Q: The target is a bacterial toxin RNase RnlA/LsoA DBD domain-containing protein from the unclassified Microgenomates group, possibly just one domain of it.

Target sequence: MPGPITIKLDEQQPWFQYLTPDQKALVRQSFVLLNRERTNRQPAFTDYSFVIFPLAKAYEGFIKKFLFDLDIIGQAAYESDHFRIGKSLNPDLSPRYRDPDWVVDRLDRLCGTIKSQSYSQLLWQTWKACRNQLFHYFPHHQRSLSLKEAEDRLGQLIQTMEITLNCPAFTRVTSSDTIQP

Starting minibinder: DDDDDDDDDDFFDLDGDDDDIDDQFWALFSVFLRNGVSIDFFIEIFALIMSLSPEGKKKFIKFIRDLYKKNGGKAKALLKDLDEIRAFLKSLS

In silico complex, binder last:
């Protein structure tokens, strides 16, 4: 059997501690859904992507908070419900549609790479996998995620958040929060 | 000029194109989660929406947009119409 038997939420880990209270509640909600469905002896659904959605929403908030804490986006963008991850982190966005909210280059200059992958690529690939699975409009993208596959997506979201907090610029900011001019 | 309850106004600021449909579903589910709809309702609605054909998804988003405008352009007001939303989704199956 590939992978672990059951993913468990460890609230002591740094990625969880970094989240806002609302984001923590969303993470807990995904685990409530996962644990509820794992106790069912008969599969109730053909698609378990609903398990992913609350944690993916927390991940959206995580990205905004991380970009804000790095001074990549300002207070207005951070507080706005109109800030769109799809326009901000998509490395394939056509250059003529890139505006000041396109943050790929700034993020990659600050954080660099992990084993030949940039932090922006990691964040974007995780966003695609967890948003595209939930909301694809096109008919041949009607995906049926097993409960195990949904659990794997939860693990992917968590791993990405764990890795992202190792960004060198972020560790310097959190180590130097008492700087005086 | 001072509409305080429109946290999700970009949800309904439509270009009227297929690219906006994914964003509109993302926003709709966010409205449900933010306002504490029951777990059983959330799961049921999610499953119904995700099973829709592309044409069904377009019809559903148009229905939601019409409800949004009927309720004065406030996404939170959709919570008053949960039974109508569920019934419409079932009719699209």

A: All structures and binding effects here are computed, not measured, and may be mistaken.

Q: The first step changes the binder with D8S, D23M and F42D. Is that predicted to improve binding, or is it a liability?

A: It's a large liability, and the starting design remains the working design. Binder Asp23, in helix 2, forms a salt bridge with target Arg131, while Phe42, in helix 3, rests against target Phe53. Asp8 has no consistent partner. The variant cannot be placed reliably; losing the bridge and putting a charge beside an aromatic ring could both contribute.

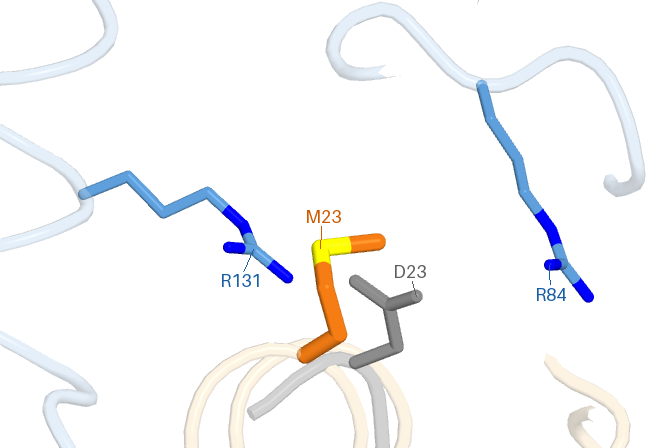
D23M near target Arg84 and Arg131, with the variant overlaid on the earlier pose, the old side chain gray, the new one orange and target residues blue. Each close-up shows one of several predicted models, with close polar atoms joined by dashes; a bond that most other predictions lack is treated as absent in the text.

Q: Is the S30T and I39V variant a weaker or stronger partner in the model?

A: Apparently neither, so it is set aside. Binder Thr30 still touches target Lys57 but lacks serine's hydrogen bond. Ile39 grazes target Val32, Leu33 and Arg36, whereas valine settles against Arg36. The pose shifts, so gains and losses may cancel.

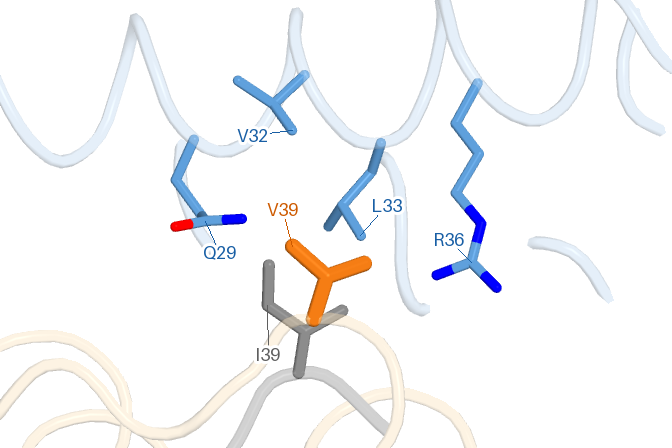
I39V with target Gln29, Val32, Leu33 and Arg36.

Q: Say whether F42W with I43D raises predicted binding.

A: It doesn't; it lowers it sharply, leaving no trustworthy pose. Binder Ile43 sits against target Leu33, Phe45 and Phe50, a greasy patch where aspartate would probably pay heavily for shedding water. Tryptophan might also crowd target Phe53, and the two effects can't be separated.

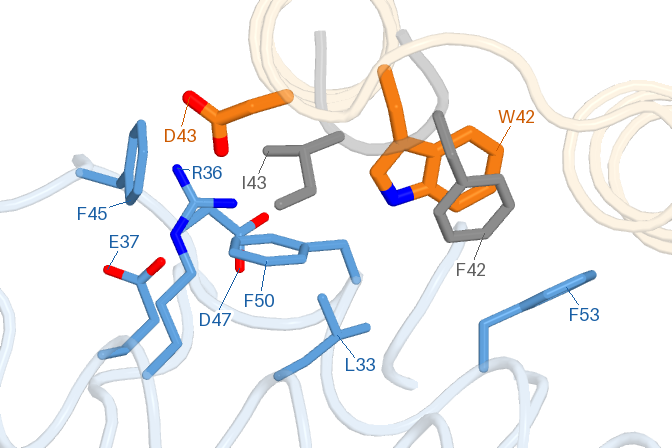
I43D and F42W with target Leu33, Phe45, Phe50 and Phe53.

Q: Classify the computed effect of S30K with P54I: increased, decreased or unchanged binding?

A: Decreased. Binder Lys30 gives up the hydrogen bond to target Lys57 and brings a positive charge alongside it. In helix 4, Ile54 keeps proline's contact with target Pro139 and adds Tyr137, and the pose moves. Since threonine loses the same bond without evident cost, repulsion is a plausible cause, though unproven.

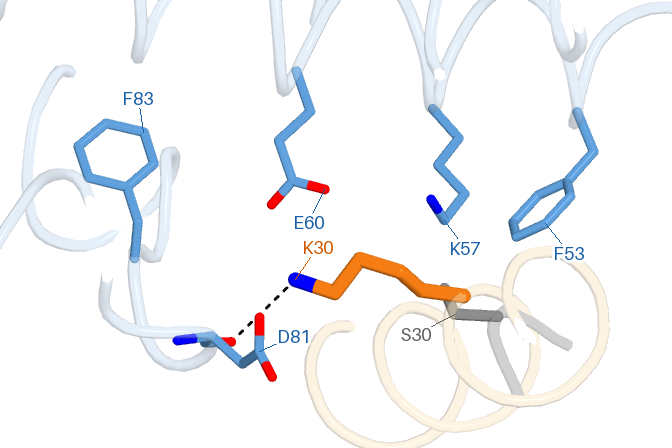
S30K with target Phe53, Lys57 and Glu60.

Q: If P54Q were the only difference from the working design, would predicted binding remain the same?

A: Yes, about the same, and proline stays. Glutamine leaves target Pro139 and only brushes Phe138, suggesting that the proline contact contributes little.

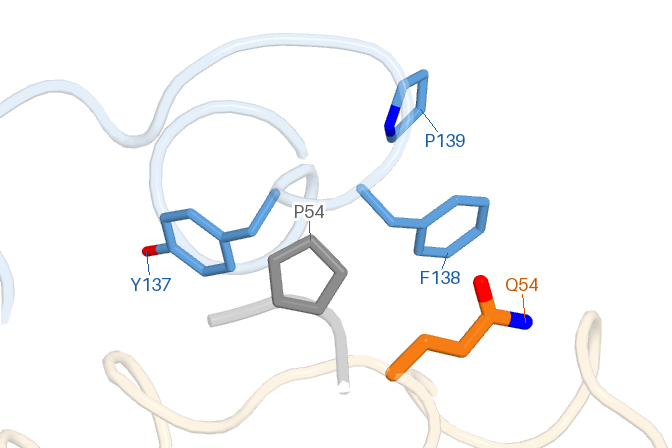
P54Q with target Tyr137, Phe138 and Pro139.

Q: Do D18A, F25I and F42L improve modelled binding, or are they a liability?

A: They're a liability. Binder position 18 has no stable contact either way, and Ile25 touches target Phe135 as phenylalanine does. But Leu42 no longer reaches target Phe53, and binder Phe29 comes away from Phe135. Reduced aromatic packing may explain the drop, without singling out one change.

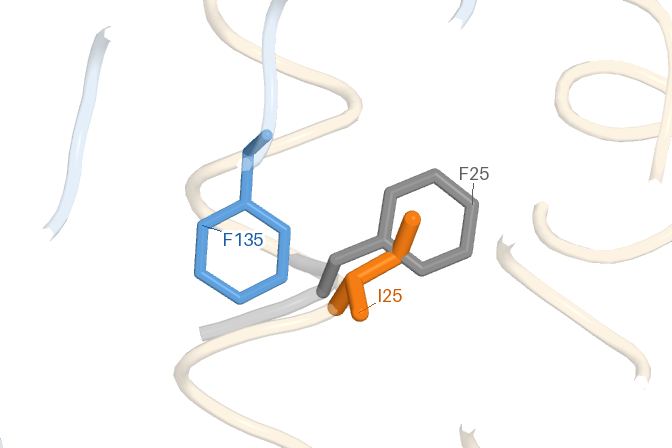
F25I with target Phe135.

Q: Is the W26L and F46I variant expected to be a weaker or stronger partner?

A: Much weaker, it appears, with no dependable pose. Binder Trp26 lies against target Phe53, Ala56, Lys57, Glu60, Trp127, Arg131 and Phe135, and hydrogen-bonds to Glu60. Binder Phe46 covers target Ser49, Phe50, Phe53 and Leu134. Shrinking both probably leaves gaps with no polar interaction to compensate, though either change could dominate.

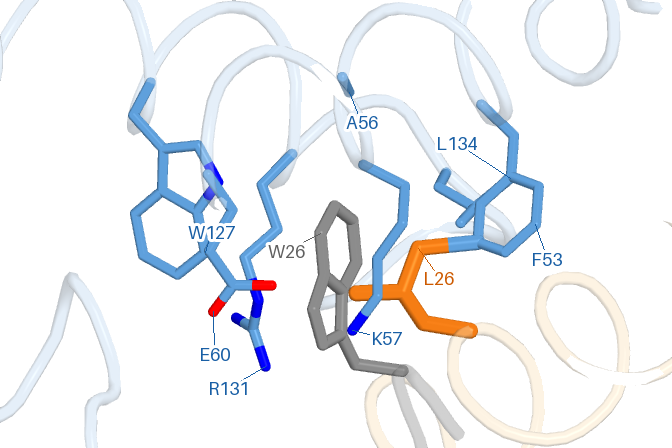
W26L with target Phe53, Lys57, Glu60, Trp127 and Arg131.

Q: Say whether W26D raises computed binding.

A: It does, and this becomes the working design. Binder Asp26 gives up much of the ring's packing and its hydrogen bond, but still touches target Phe53 and forms salt bridges with Lys57 and Arg131. These seem to outweigh the like charge of nearby target Glu60. So the site need not have a bulky residue: aspartate can pair with its positive charges, which leucine cannot.

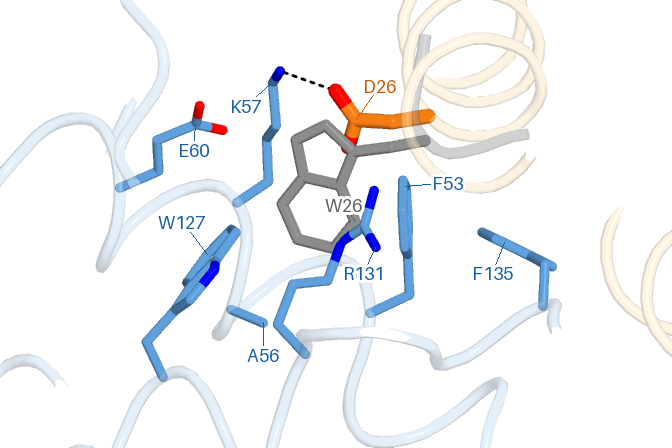
W26D with target Phe53, Lys57, Glu60 and Arg131.

Q: Classify the predicted effect of A47L on binding.

A: Increased, and the change is kept. Binder Ala47, in helix 3, makes no lasting contact, while leucine reaches target Phe45, Asp47 and Phe50. It likely extends the hydrophobic patch begun by binder Ile43, even though binder Phe25 slips off target Phe135.

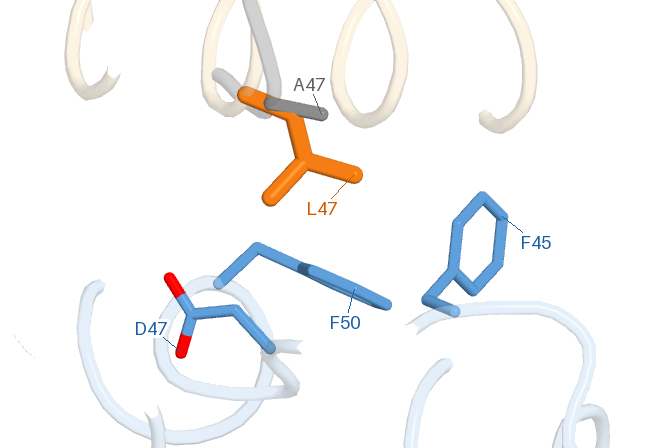
A47L with target Phe45, Asp47 and Phe50.

Q: With M50V as the only difference, would modelled binding remain the same?

A: Yes, roughly, so it isn't adopted. At this helix 3 position, methionine and valine both touch target Phe135, suggesting that a shorter hydrophobic side chain does the same job. Binder Asp23 loses its bridge to target Arg131 at no obvious cost.

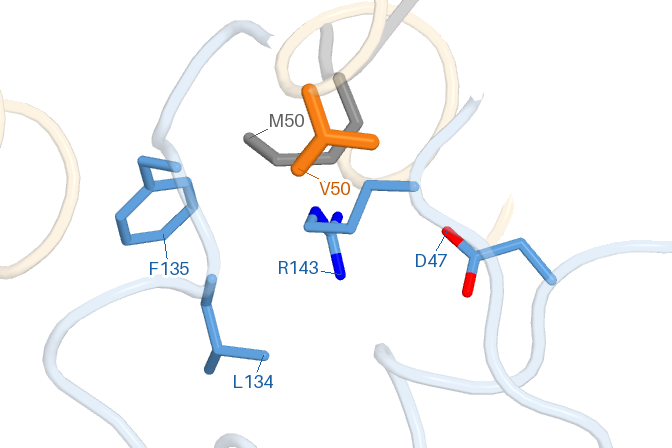
M50V with target Asp47, Leu134, Phe135 and Arg143.

Q: Are M50R and K57R predicted to improve binding, or are they a liability?

A: They improve it, and both join the working design. Where methionine simply touches target Phe135, binder Arg50 forms a salt bridge with target Asp47 and hydrogen-bonds to Ser49 and the backbones of Leu134 and Arg143. In helix 4, binder Lys57 only skims target Tyr137; arginine lies against it and hydrogen-bonds to the Phe135 backbone. Long side chains with several hydrogen-bond donors seem to suit these loops, although the credit belongs to the pair.

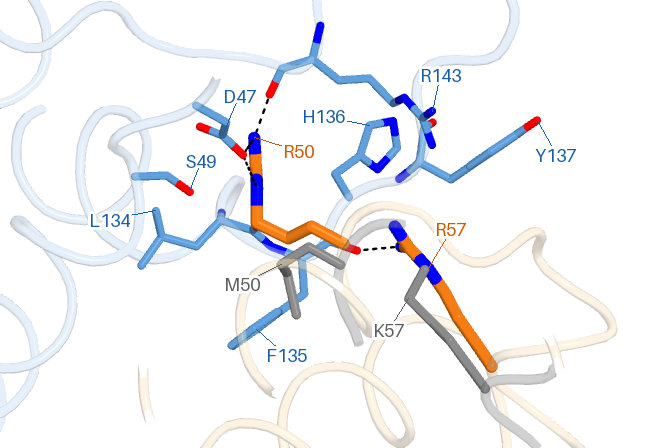
M50R and K57R with target Asp47, Ser49, Leu134, Phe135, Tyr137 and Arg143.

Q: Does the model make the D20I, F29M and I39D variant a weaker or stronger partner?

A: Stronger, it appears, and all three carry forward. Binder position 20 stays without a regular partner, and Met29 retains phenylalanine's contacts with target Phe53 and Phe135. Asp39 replaces isoleucine's glancing contacts with a hydrogen bond to target Gln29 and packing against Leu33. Binder Asp22 also moves from target Phe135 to hydrogen-bond with His136. The new polar contacts may explain the gain, but no change is isolated.

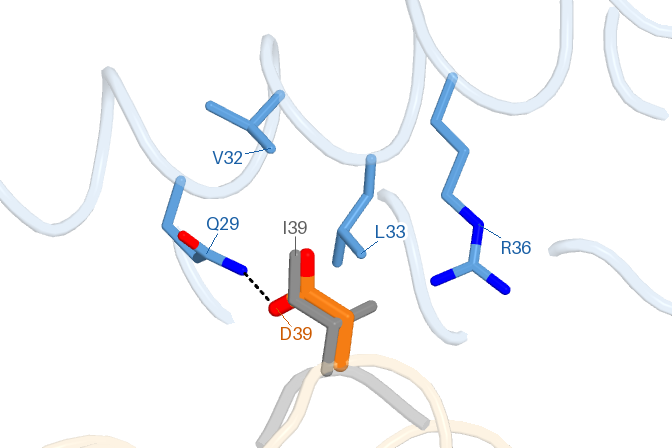
I39D with target Gln29, Val32, Leu33 and Arg36.

Q: Say whether F42V raises expected binding.

A: It doesn't; it lowers it, so phenylalanine stays. Binder Phe42 now spans target Leu33 and Phe53, and valine holds on to neither. This change comes alone, so it is the clearest evidence that the ring's reach matters. The earlier variants with aspartate, tryptophan or leucine here also fare worse, albeit alongside other changes.

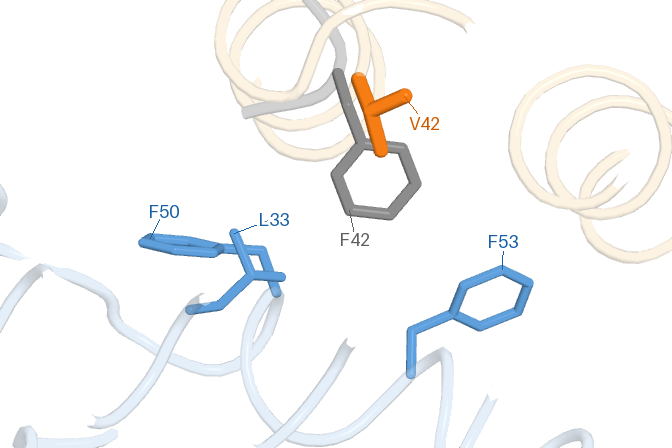
F42V with target Leu33, Phe50 and Phe53.

Q: Classify the computed effect of D7T, D22A and I43V together.

A: Essentially unchanged, and they are dropped. Binder position 7 only grazes target Asp81 either way. Ala22 touches target Phe135 and His136 but loses the hydrogen bond, while binder Asp19 picks one up with His136 and Asp18 with the Tyr137 backbone, perhaps compensating. Val43 loses target Leu33 but keeps Phe45 and Phe50, so a smaller hydrophobic residue seems tolerable here.

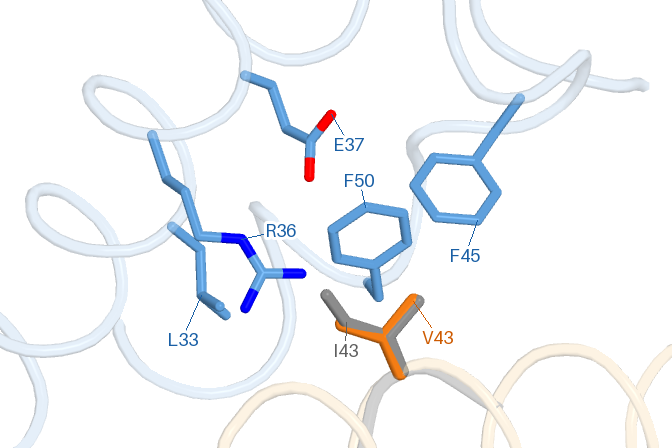
I43V with target Leu33, Phe45 and Phe50.

Q: If D8R were the only difference, would predicted binding remain the same?

A: Yes, about the same, and it isn't kept. Binder Asp8, in helix 1, is just within reach of target Asp81. Reversing the charge might seem attractive, but arginine finds no steady partner, probably because the position is too peripheral.

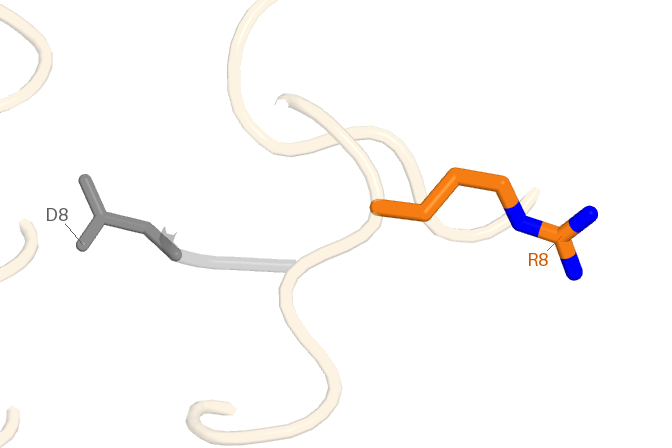
D8R with the old binder overlaid on the new pose and no target residue close enough to draw.

Q: Which design is best overall?

A: The one carrying D20I, W26D, F29M, I39D, A47L, M50R and K57R. It is predicted to bind far better than the start, with a confidently modelled interface.

Final sequence: DDDDDDDDDDFFDLDGDDDIIDDQFDALMSVFLRNGVSDDFFIEIFLLIRSLSPEGRKKFIKFIRDLYKKNGGKAKALLKDLDEIRAFLKSLS

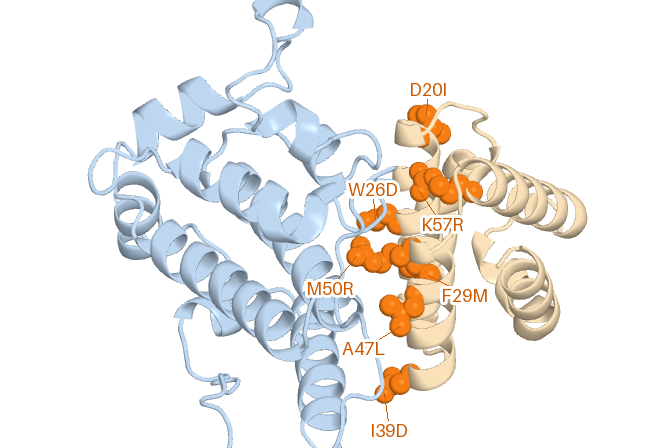
The whole final complex, with the target pale blue, the binder pale orange and side chains that differ from the start as orange spheres.

Q: What does this target want from a binder?

A: The predictions favor a hydrophobic center with matched polar contacts around it. On binder helix 3, they favor phenylalanine at 42 against target Leu33 and Phe53, and aliphatic residues at 43 and 47 against target Phe45 and Phe50. Binder Phe46, Phe25 and Met29 complete the cover over target Phe53 and Phe135, though none is tested alone.

Around that center, they favor aspartate at binder position 26, pairing with target Lys57 and Arg131. With support only from combined changes, they also favor arginines at 50 and 57, reaching target Asp47 and the loop backbone around Phe135, and aspartate at 39, facing target Gln29.

They argue against shrinking binder Phe42 and, less directly, against charges at 42 or 43, lysine at 30, or smaller aliphatic residues at both 26 and 46. The single changes at binder positions 8 and 54 offer no predicted gain.